# Reading an antibody interface on a ThiS family protein

The target is a ThiS family protein from Halobellus limi, or possibly one domain of it. The binder is an antibody Fv, made of a VH and a VL chain.

Target sequence: MDVTVYGPLRSATGGKRVSVDFEGGTVRDAVDAVVAAYPRAEGHLFGDDGRLASSVRLAVDGTAAEPDDPCPADASLSIHPAMRGG

Starting Fv: VH: EVQLVESGGGLVKPGGSLKLSCAASGFTFSDYRMSWVRQSPEKRLEWVATISTSGGTTYYPDSVKGRFTISRDNAKNTLYLQMSSLRSDDTAIYYCTRDLEDDAAFAYWGQGTILTVSS VL: DIVVTQSPKFMSTSAGDRVSITCKARQDLIFFLNWYQQKPGQSPKLLIYRADDRYTGVPDRFTGSGSGTDFTLTISSVQSEDVADYFCQQVHTRPLTFGAGTKLELK

A model of the two together, with the target as the first chain:
């Protein structure tokens, strides 16, 4: 699965675009796959309570997505910090 | 350099079927999400279908779901739209589009092919 | 479905003028909005994506702004080649939807 990351996440993954192993599931499952491949990403995505930070914005195949939404294995995932306009 | 060339449009009676093709060149076709967008005689733009890079995932609006099937042949660099149960309000110019790498934004459009569904 | 409302529907202006076209939604689109230009007899062309990112080769006089529910395309100094229809598109939620368009003409 292709993943595009923005802002400070790029230092955790070592680049804007990365690939992770993912067999399909929910968007949350895809985010968990990113953290499994890039453990340093966890602090940028999850709060102290272990929940996905409400400031994080997710997109699947270019449109906005919520953690419980379906995420196909061949989709592209984008992960945005809560920043104004790109 | 990037080129998208649609073909297969024509005149069809209501209830009929037609298959559109889009020949792609100038880029690695299998790397990009592809879409169909139509424009009515009133110039209204409507998104019609999107297909993932592998072809494993497709998306449709309710207006065409169950009647239209988007598909791709990555070995032939060709996008398809199979249309059935055609109605007069399907009359439009049909554009083949390529998304940006990272975003749902239609960066490249073909010249379009005209479908007319006569009432 | 998310409806995006463009205004104005028609605009008549003079070369060199500054013009703005608005696109409004009833729900938060964040930055998931694009702008397209369609010149007479041509296919649409991408101008702006993610609300304010200018696509490659688009002149600096085209600026996208806004977020959330209110978005604006501004042309800082209209040129004769800018005579076209302009469309916004929300890509926040499928189905992807376009505004009804704005026709820009020169006096």
């Amino acid at each position: 699965m292709d993943v595009t990351v923005y802002g400070p996440l790029r230092s955790a993954t070592g680049g804007k675009r990365v690939s992770v192993d993912f067999e399909g599931g929910t968007v949350r499952d895809a985010v968990d796959a990113v953290v499994a491949a890039y453990p340093r990403a966890e602090g940028h995505l999850f709060g102290d309570d272990g929940r996905l930070a409400s400031s994080v914005r997710l997109a699947v195949d270019g449109t906005a997505a919520e953690p419980d939404d379906p995420c196909p294995a061949d989709a592209s995932l984008s992960i945005h910090p809560a920043m104004r306009g790109g | 350099e990037v080129q998208l060339v649609e073909s297969g449009g024509g005149l069809v009676k209501p209830g009929g079927s037609l298959k559109l093709s889009c020949a792609a060149s100038g880029f690695t076709f299998s790397d990009y999400r592809m879409s169909w967008v139509r424009q009515s005689p009133e110039k209204r733009l409507e998104w019609v279908a999107t297909i993932s890079t592998s072809g494993g995932t497709t998306y449709y609006p309710d207006s065409v779901k169950g009647r239209f099937t988007i598909s791709r042949d990555n070995a032939k660099n060709t996008l398809y739209l199979q249309m059935s149960s055609l109605r007069s309000d399907d009359t439009a110019i049909y554009y083949c589009t390529r998304d940006l790498e990272d975003d749902a934004a239609f960066a490249y459009w073909g010249q379009g092919t005209i479908l007319t569904v006569s009432s | 479905d998310i409806v995006v409302t463009q205004s104005p529907k028609f605009m008549s202006t003079s070369a060199g003028d500054r013009v703005s076209i608005t696109c409004k939604a009833r729900q938060d689109l964040i930055f998931f909005l694009n702008w397209y230009q369609q010149k007479p007899g041509q296919s649409p062309k991408l101008l702006i994506y993610r609300a304010d990112d200018r696509y490659t080769g688009v002149p600096d006089r085209f600026t996208g702004s806004g977020s959330g529910t209110d978005f604006t395309l501004t042309i800082s100094s209209v040129q004769s080649e800018d005579v076209a229809d302009y469309f916004c598109q929300q890509v926040h939620t499928r189905p992807l939807t376009f505004g009804a368009g704005t026709k820009l003409e020169l006096k």

The site combines strand residues, including T4, Y6, R17, R57, A59 and H80, with two loop regions, D61 to A64 and P72 to S76. Numbering is sequential along each chain rather than following an antibody scheme. Binder residues carry a VH or VL label, and unlabelled residues belong to the target.

Every structure and effect on binding described here comes from computation, with no experiment behind it. Each mutant is built on and compared with the reference, the best design up to that point.

## VH CDR2 and the loop around D74

What does VH G56K + VL Y55F do? VH G56 hydrogen-bonds to D74 through its backbone, while VL Y55 has no steady target contact.

Prediction: The pair is favored by the calculation and becomes the reference. VH K56 only grazes D74, and VL F55 makes no steady contact either. A positive charge near D74 may help, but the contacts do not explain the gain.

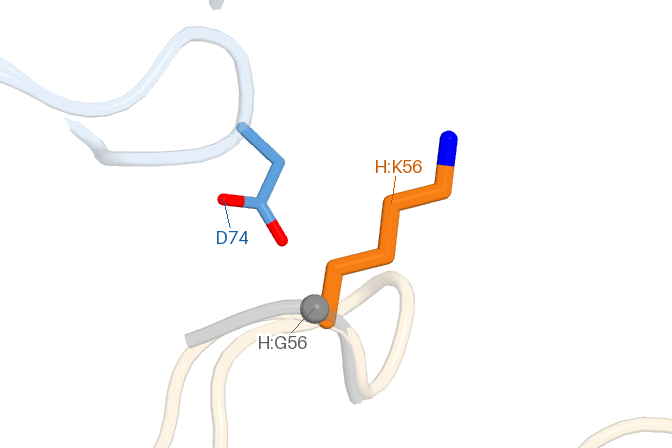
VH G56K beside D74, with the old side chain in gray, the new one in orange and the target in blue, as in all the close-ups. These views use one predicted model apiece and draw its polar contacts as dashes; only those that persist from model to model count as bonds in the text.

How does VH S52V + VL V91G fare? The VH S52 hydroxyl hydrogen-bonds to D74, and VL V91 brushes G62, T63 and A64.

Prediction: This mutant is strongly disfavored, and the model cannot place it confidently on the target. Valine has no hydroxyl to offer D74, and glycine may loosen VL CDR3. Either could be responsible.

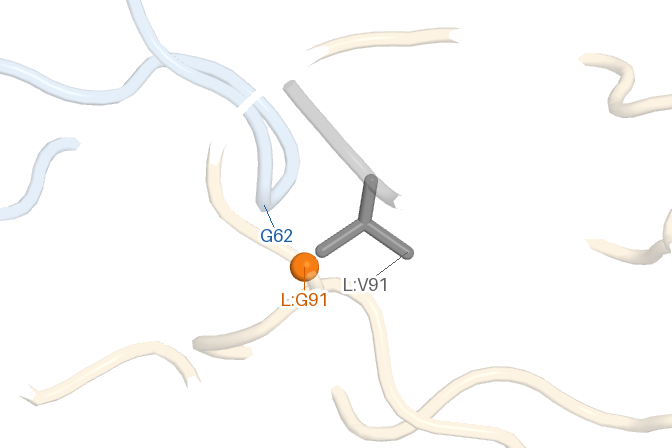
VL V91G and target G62.

What about VH S52R + VH A104K + VL F31L? Besides the VH S52 bond to D74, this involves VH A104, which rests on G62, and VL F31, which lies against R57 and H80.

Prediction: The combination is predicted to be highly deleterious, with no reliable binding mode. Arginine complements D74 in charge, but two small residues become long ones and an aromatic ring disappears, so crowding and lost packing are both plausible.

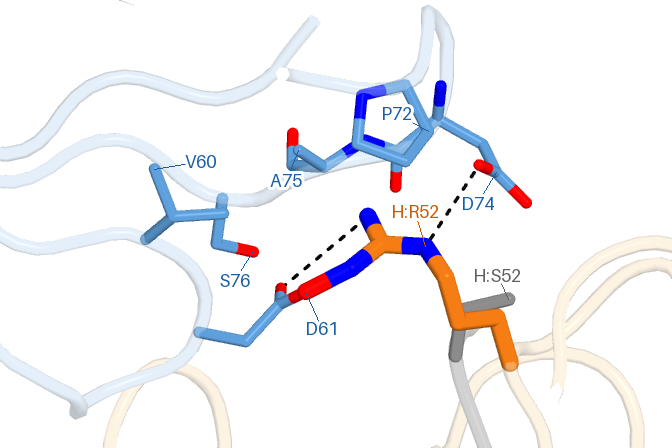
VH S52R with nearby target residues, including D61, D74 and S76.

What happens with VH S54H + VL F32N? VH S54 sits against D74 and hydrogen-bonds to it, while VL F32 covers A59, T63 and A64.

Prediction: The calculation heavily disfavors the pair and leaves its position uncertain. Asparagine is probably a poor match for a patch rich in methyl groups, and histidine may be too bulky beside D74.

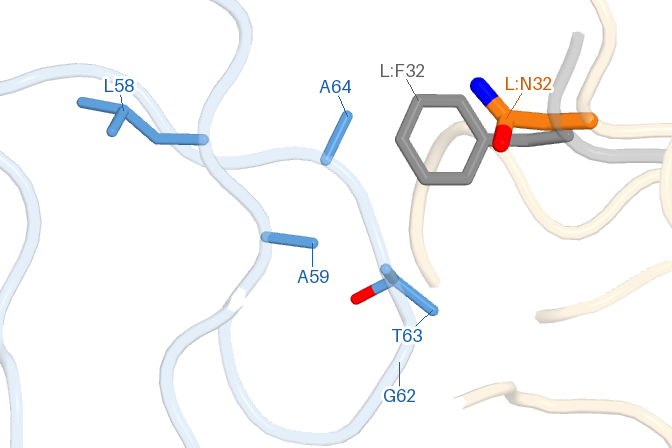
VL F32N facing A59, T63 and A64.

Where does VH S52D + VH Y59F lead? VH S52 bonds to D74, and VH Y59 both leans on D61 and hydrogen-bonds to it.

Prediction: It is strongly disfavored, again without a trustworthy model of the complex. Each mutation removes a hydroxyl that serves a target aspartate, and VH D52 would put one negative charge next to another. All three replacements of VH S52 lose that hydroxyl, though none comes alone.

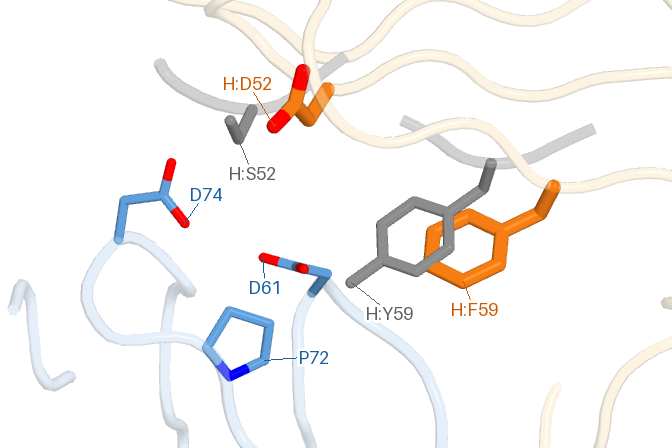
VH S52D + VH Y59F with D61, P72 and D74.

## VL and the stretch from R57 to A64

What is the effect of VL F31H + VL F32L? The first ring contacts R57 and H80, and the second contacts A59, T63 and A64.

Prediction: The pair is predicted to be severely deleterious, and no dependable pose emerges. Histidine is more polar than phenylalanine and leucine lacks its flat face, so the two probably cover this surface less well.

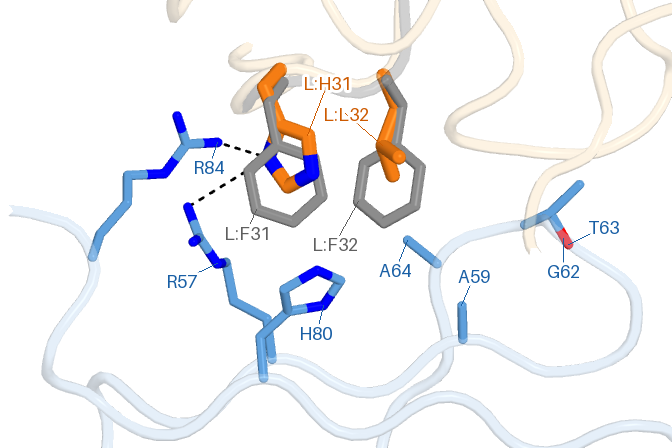
VL F31H + VL F32L with target residues including R57, A59, A64 and H80.

What does VL R94N do by itself? The arginine lies along T63 and hydrogen-bonds to it, as well as to the backbone of V60 and D61.

Prediction: This single mutation is strongly disfavored, enough to leave the Fv without a confident placement. Asparagine can donate hydrogen bonds too, but it probably lacks the reach to engage this loop, and it gives up the positive charge near D61.

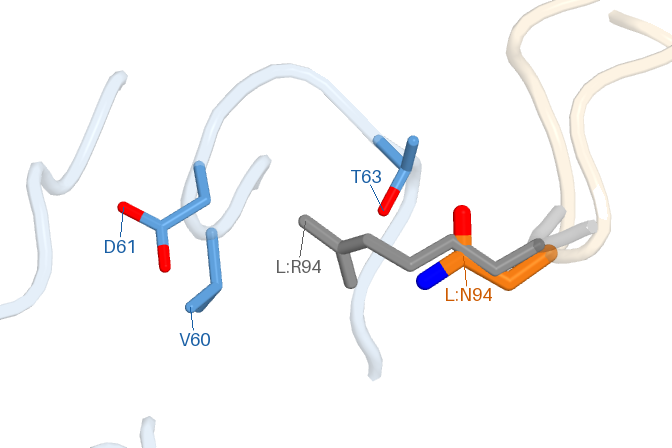
VL R94N beside V60, D61 and T63.

How does VL F32M compare? It puts a flexible hydrophobic side chain where the ring meets A59, T63 and A64.

Prediction: It is disfavored, though less severely. VL M32 keeps T63 and A64 but loses A59, and elsewhere VH R33 loses its hydrogen bond to S76. Hydrophobicity alone seems insufficient here, with the breadth of the ring likely mattering too.

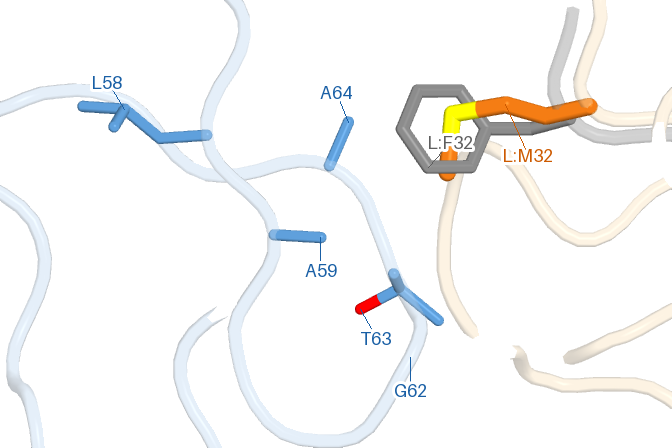
VL F32M over A59, T63 and A64.

And VL V91T? The valine, in light contact with G62, T63 and A64, trades a methyl group for a hydroxyl.

Prediction: The mutation is predicted to be beneficial and joins the reference. VL T91 makes the same glancing contacts. VH D102 now rests on Y6, while VL F32 loses T63 and VL R94 loses its bond to the V60 backbone. A polar group may suit this spot beside the loop, but the contacts give no clear reason.

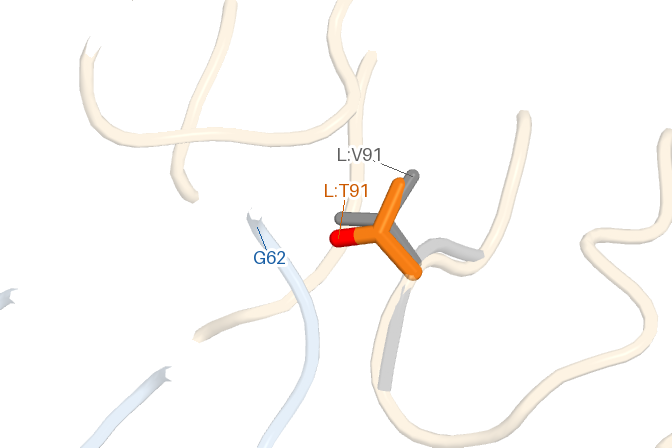
VL V91T next to G62.

What comes of VH Y59N + VL I30D? VH Y59 holds D61 through packing and a hydrogen bond, and VL I30 lies against R57.

Prediction: The calculation strongly disfavors this mutant. VL D30 forms a salt bridge with R57, but VH N59 has no steady contact. VL R94 also loses its hydrogen bonds to T63 and the D61 backbone, although VL F32 regains T63. The new ion pair apparently cannot make up for a looser hold on this loop.

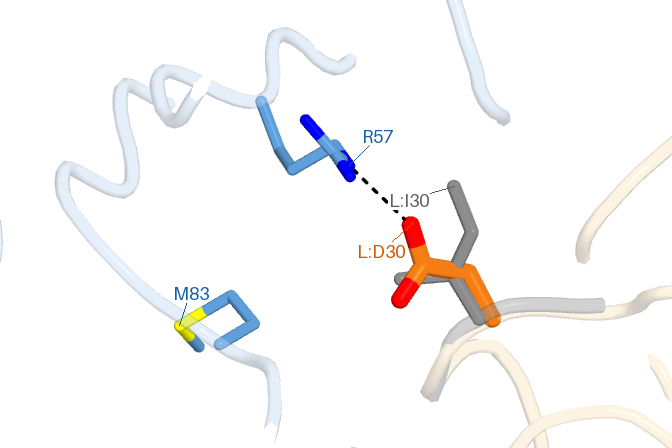
VL I30D with R57 and M83.

What follows from VH K56N + VL R94Y? VH K56 skims D74, while VL R94 lies on T63 and bonds to it and to the D61 backbone.

Prediction: The pair is predicted to be highly deleterious, with no convincing docked structure. Given the result for VL R94N, losing the arginine is the likelier cause, though VH K56N may contribute.

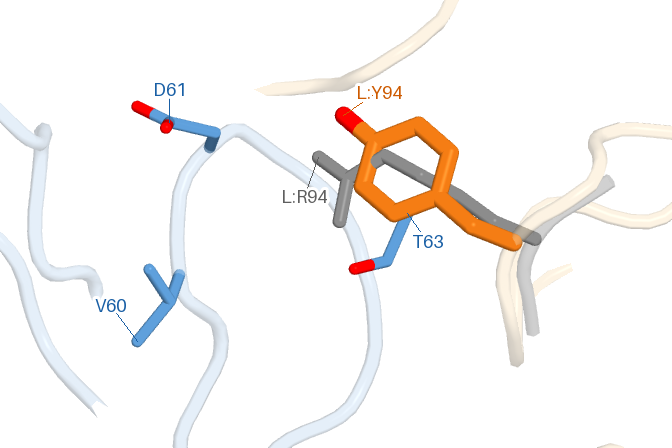
VL R94Y beside V60, D61 and T63.

## Around R17, R57 and D74

How does VH S54T + VH E101K turn out? VH S54 touches and hydrogen-bonds to D74. VH E101 rests against R17, and its backbone bonds to S76.

Prediction: This pair is favored and becomes the new reference. VH T54 preserves the D74 contacts, while VH K101 only brushes R17 and S76. VH D102 leaves Y6, gaining a hydrogen bond to T4 and a salt bridge with R17, and VL F32 regains T63. Removing the glutamate may free R17 for that aspartate, but the credit cannot be divided between the mutations.

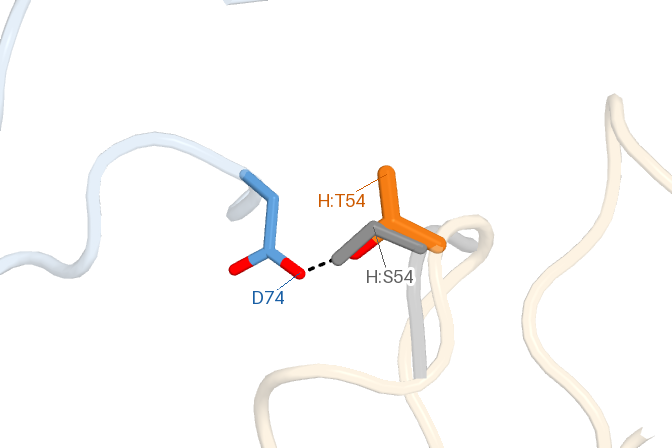
VH S54T beside D74.

What does VL I30E + VL T91N bring? VL I30 contacts R57, and VL T91 lightly touches G62, T63 and A64.

Prediction: The mutant is predicted to be neutral, so the reference stays. VL E30 forms a salt bridge with R57, and VL N91 bonds to the G62 backbone. The backbones of VH A104 and VH K101 also gain hydrogen bonds, to G62 and S76 respectively. Burying polar groups costs them their water, which may offset these additions.

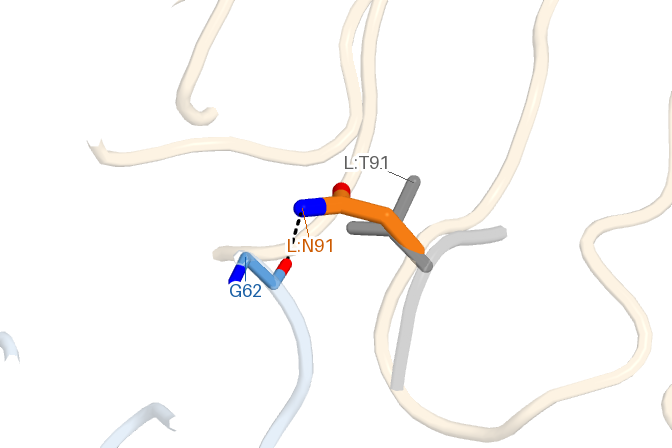
VL T91N next to G62.

What about VH T57F + VH Y59R? VH T57 sits on P72 and hydrogen-bonds to D74, while VH Y59 packs against and bonds to D61.

Prediction: It is heavily disfavored. VH F57 contacts P72 and D74 without the hydrogen bond, and VH R59 hardly reaches D61 or P72 despite its charge. VL R94 loses its bond to the D61 backbone, and VH D102 switches its hydrogen bond from T4 to Y6. Both aspartates seem better served by well-placed hydroxyls.

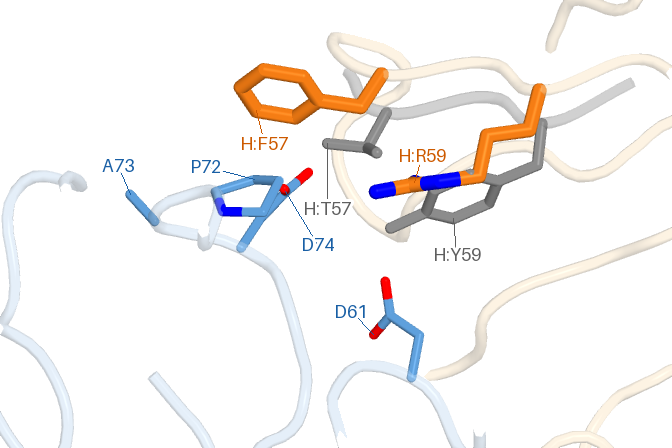
VH T57F + VH Y59R with D61, P72 and D74.

What does VL I30E do alone, in place of the isoleucine lying against R57?

Prediction: It is disfavored by the calculation, even though the salt bridge with R57 forms. An exposed ion pair may be worth less than the nonpolar packing it replaces. The result also suggests that VL T91N compensated in the earlier neutral pair, although that mutation is not tested alone.

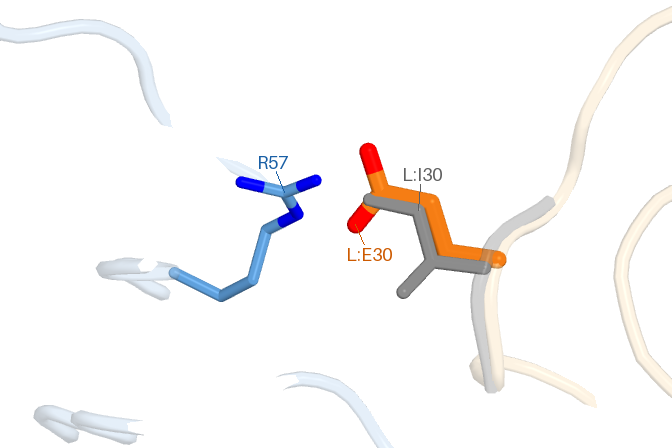
VL I30E facing R57.

## The CDR3 loops beside G62 and A64

What is the effect of VH D103S + VL H92Y + VL T93R? VH D103 grazes Y6 and G62. VL H92 rests on A64 and pairs with it backbone to backbone, and VL T93 has no steady contact.

Prediction: The trio is predicted to be beneficial and is carried forward. VL Y92 keeps both interactions with A64, VH S103 just brushes G62, and VL R93 makes no steady contact. VH K101 gains a backbone bond to S76, and VH D102 moves its hydrogen bond from T4 to Y6. The more positive net charge may suit the target's acidic loops, but no mutation can be singled out.

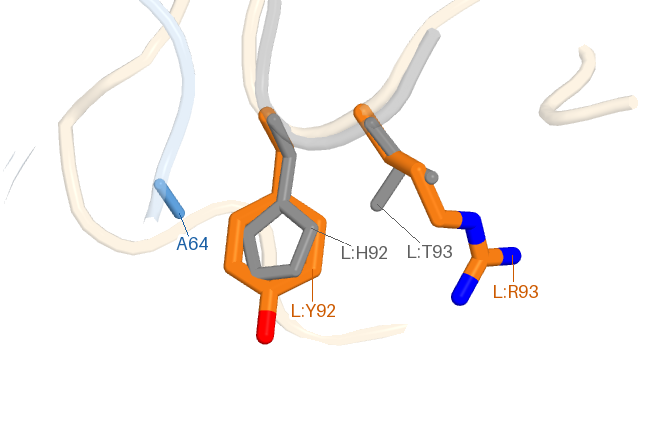
VL H92Y + VL T93R near A64.

## The whole interface

That last mutant is the best design overall. It carries VH S54T + G56K + E101K + D103S and VL Y55F + V91T + H92Y + T93R. The calculation strongly favors it over the starting Fv and models its interface with confidence.

Final Fv: VH: EVQLVESGGGLVKPGGSLKLSCAASGFTFSDYRMSWVRQSPEKRLEWVATISTTGKTTYYPDSVKGRFTISRDNAKNTLYLQMSSLRSDDTAIYYCTRDLKDSAAFAYWGQGTILTVSS VL: DIVVTQSPKFMSTSAGDRVSITCKARQDLIFFLNWYQQKPGQSPKLLIYRADDRFTGVPDRFTGSGSGTDFTLTISSVQSEDVADYFCQQTYRRPLTFGAGTKLELK

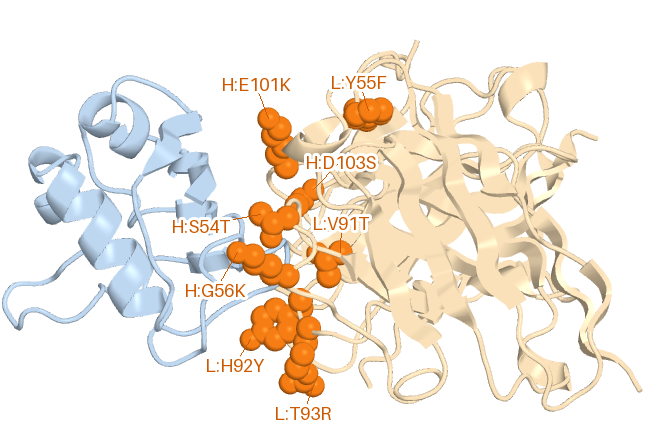
The final complex, with the target in pale blue, the Fv in pale orange and the side chains that differ from the start as orange spheres.

The predictions favor small hydroxyl residues around D74, namely VH S52, T54 and T57, with VH Y59 and VH R33 holding D61. Much of the support for this comes from combined mutants, and VH R33 is never varied. Single mutations make a firmer case for arginine at VL 94 along the D61 to T63 loop, phenylalanine at VL 32 over A59 and A64, threonine over valine at VL 91, and isoleucine over glutamate at VL 30.

The favored design also keeps VL F31 on R57 and H80, VL R50 on Y6, a small VH A104 against G62, the VL 92 backbone paired with A64, and VH D102 paired with R17. Its gains come from conservative swaps and changes at the margins that leave these anchors in place. The predictions argue against removing the hydroxyls that face the aspartates, replacing VL R94 or the VL phenylalanines at 31 and 32, and trading the packing on R57 for a salt bridge.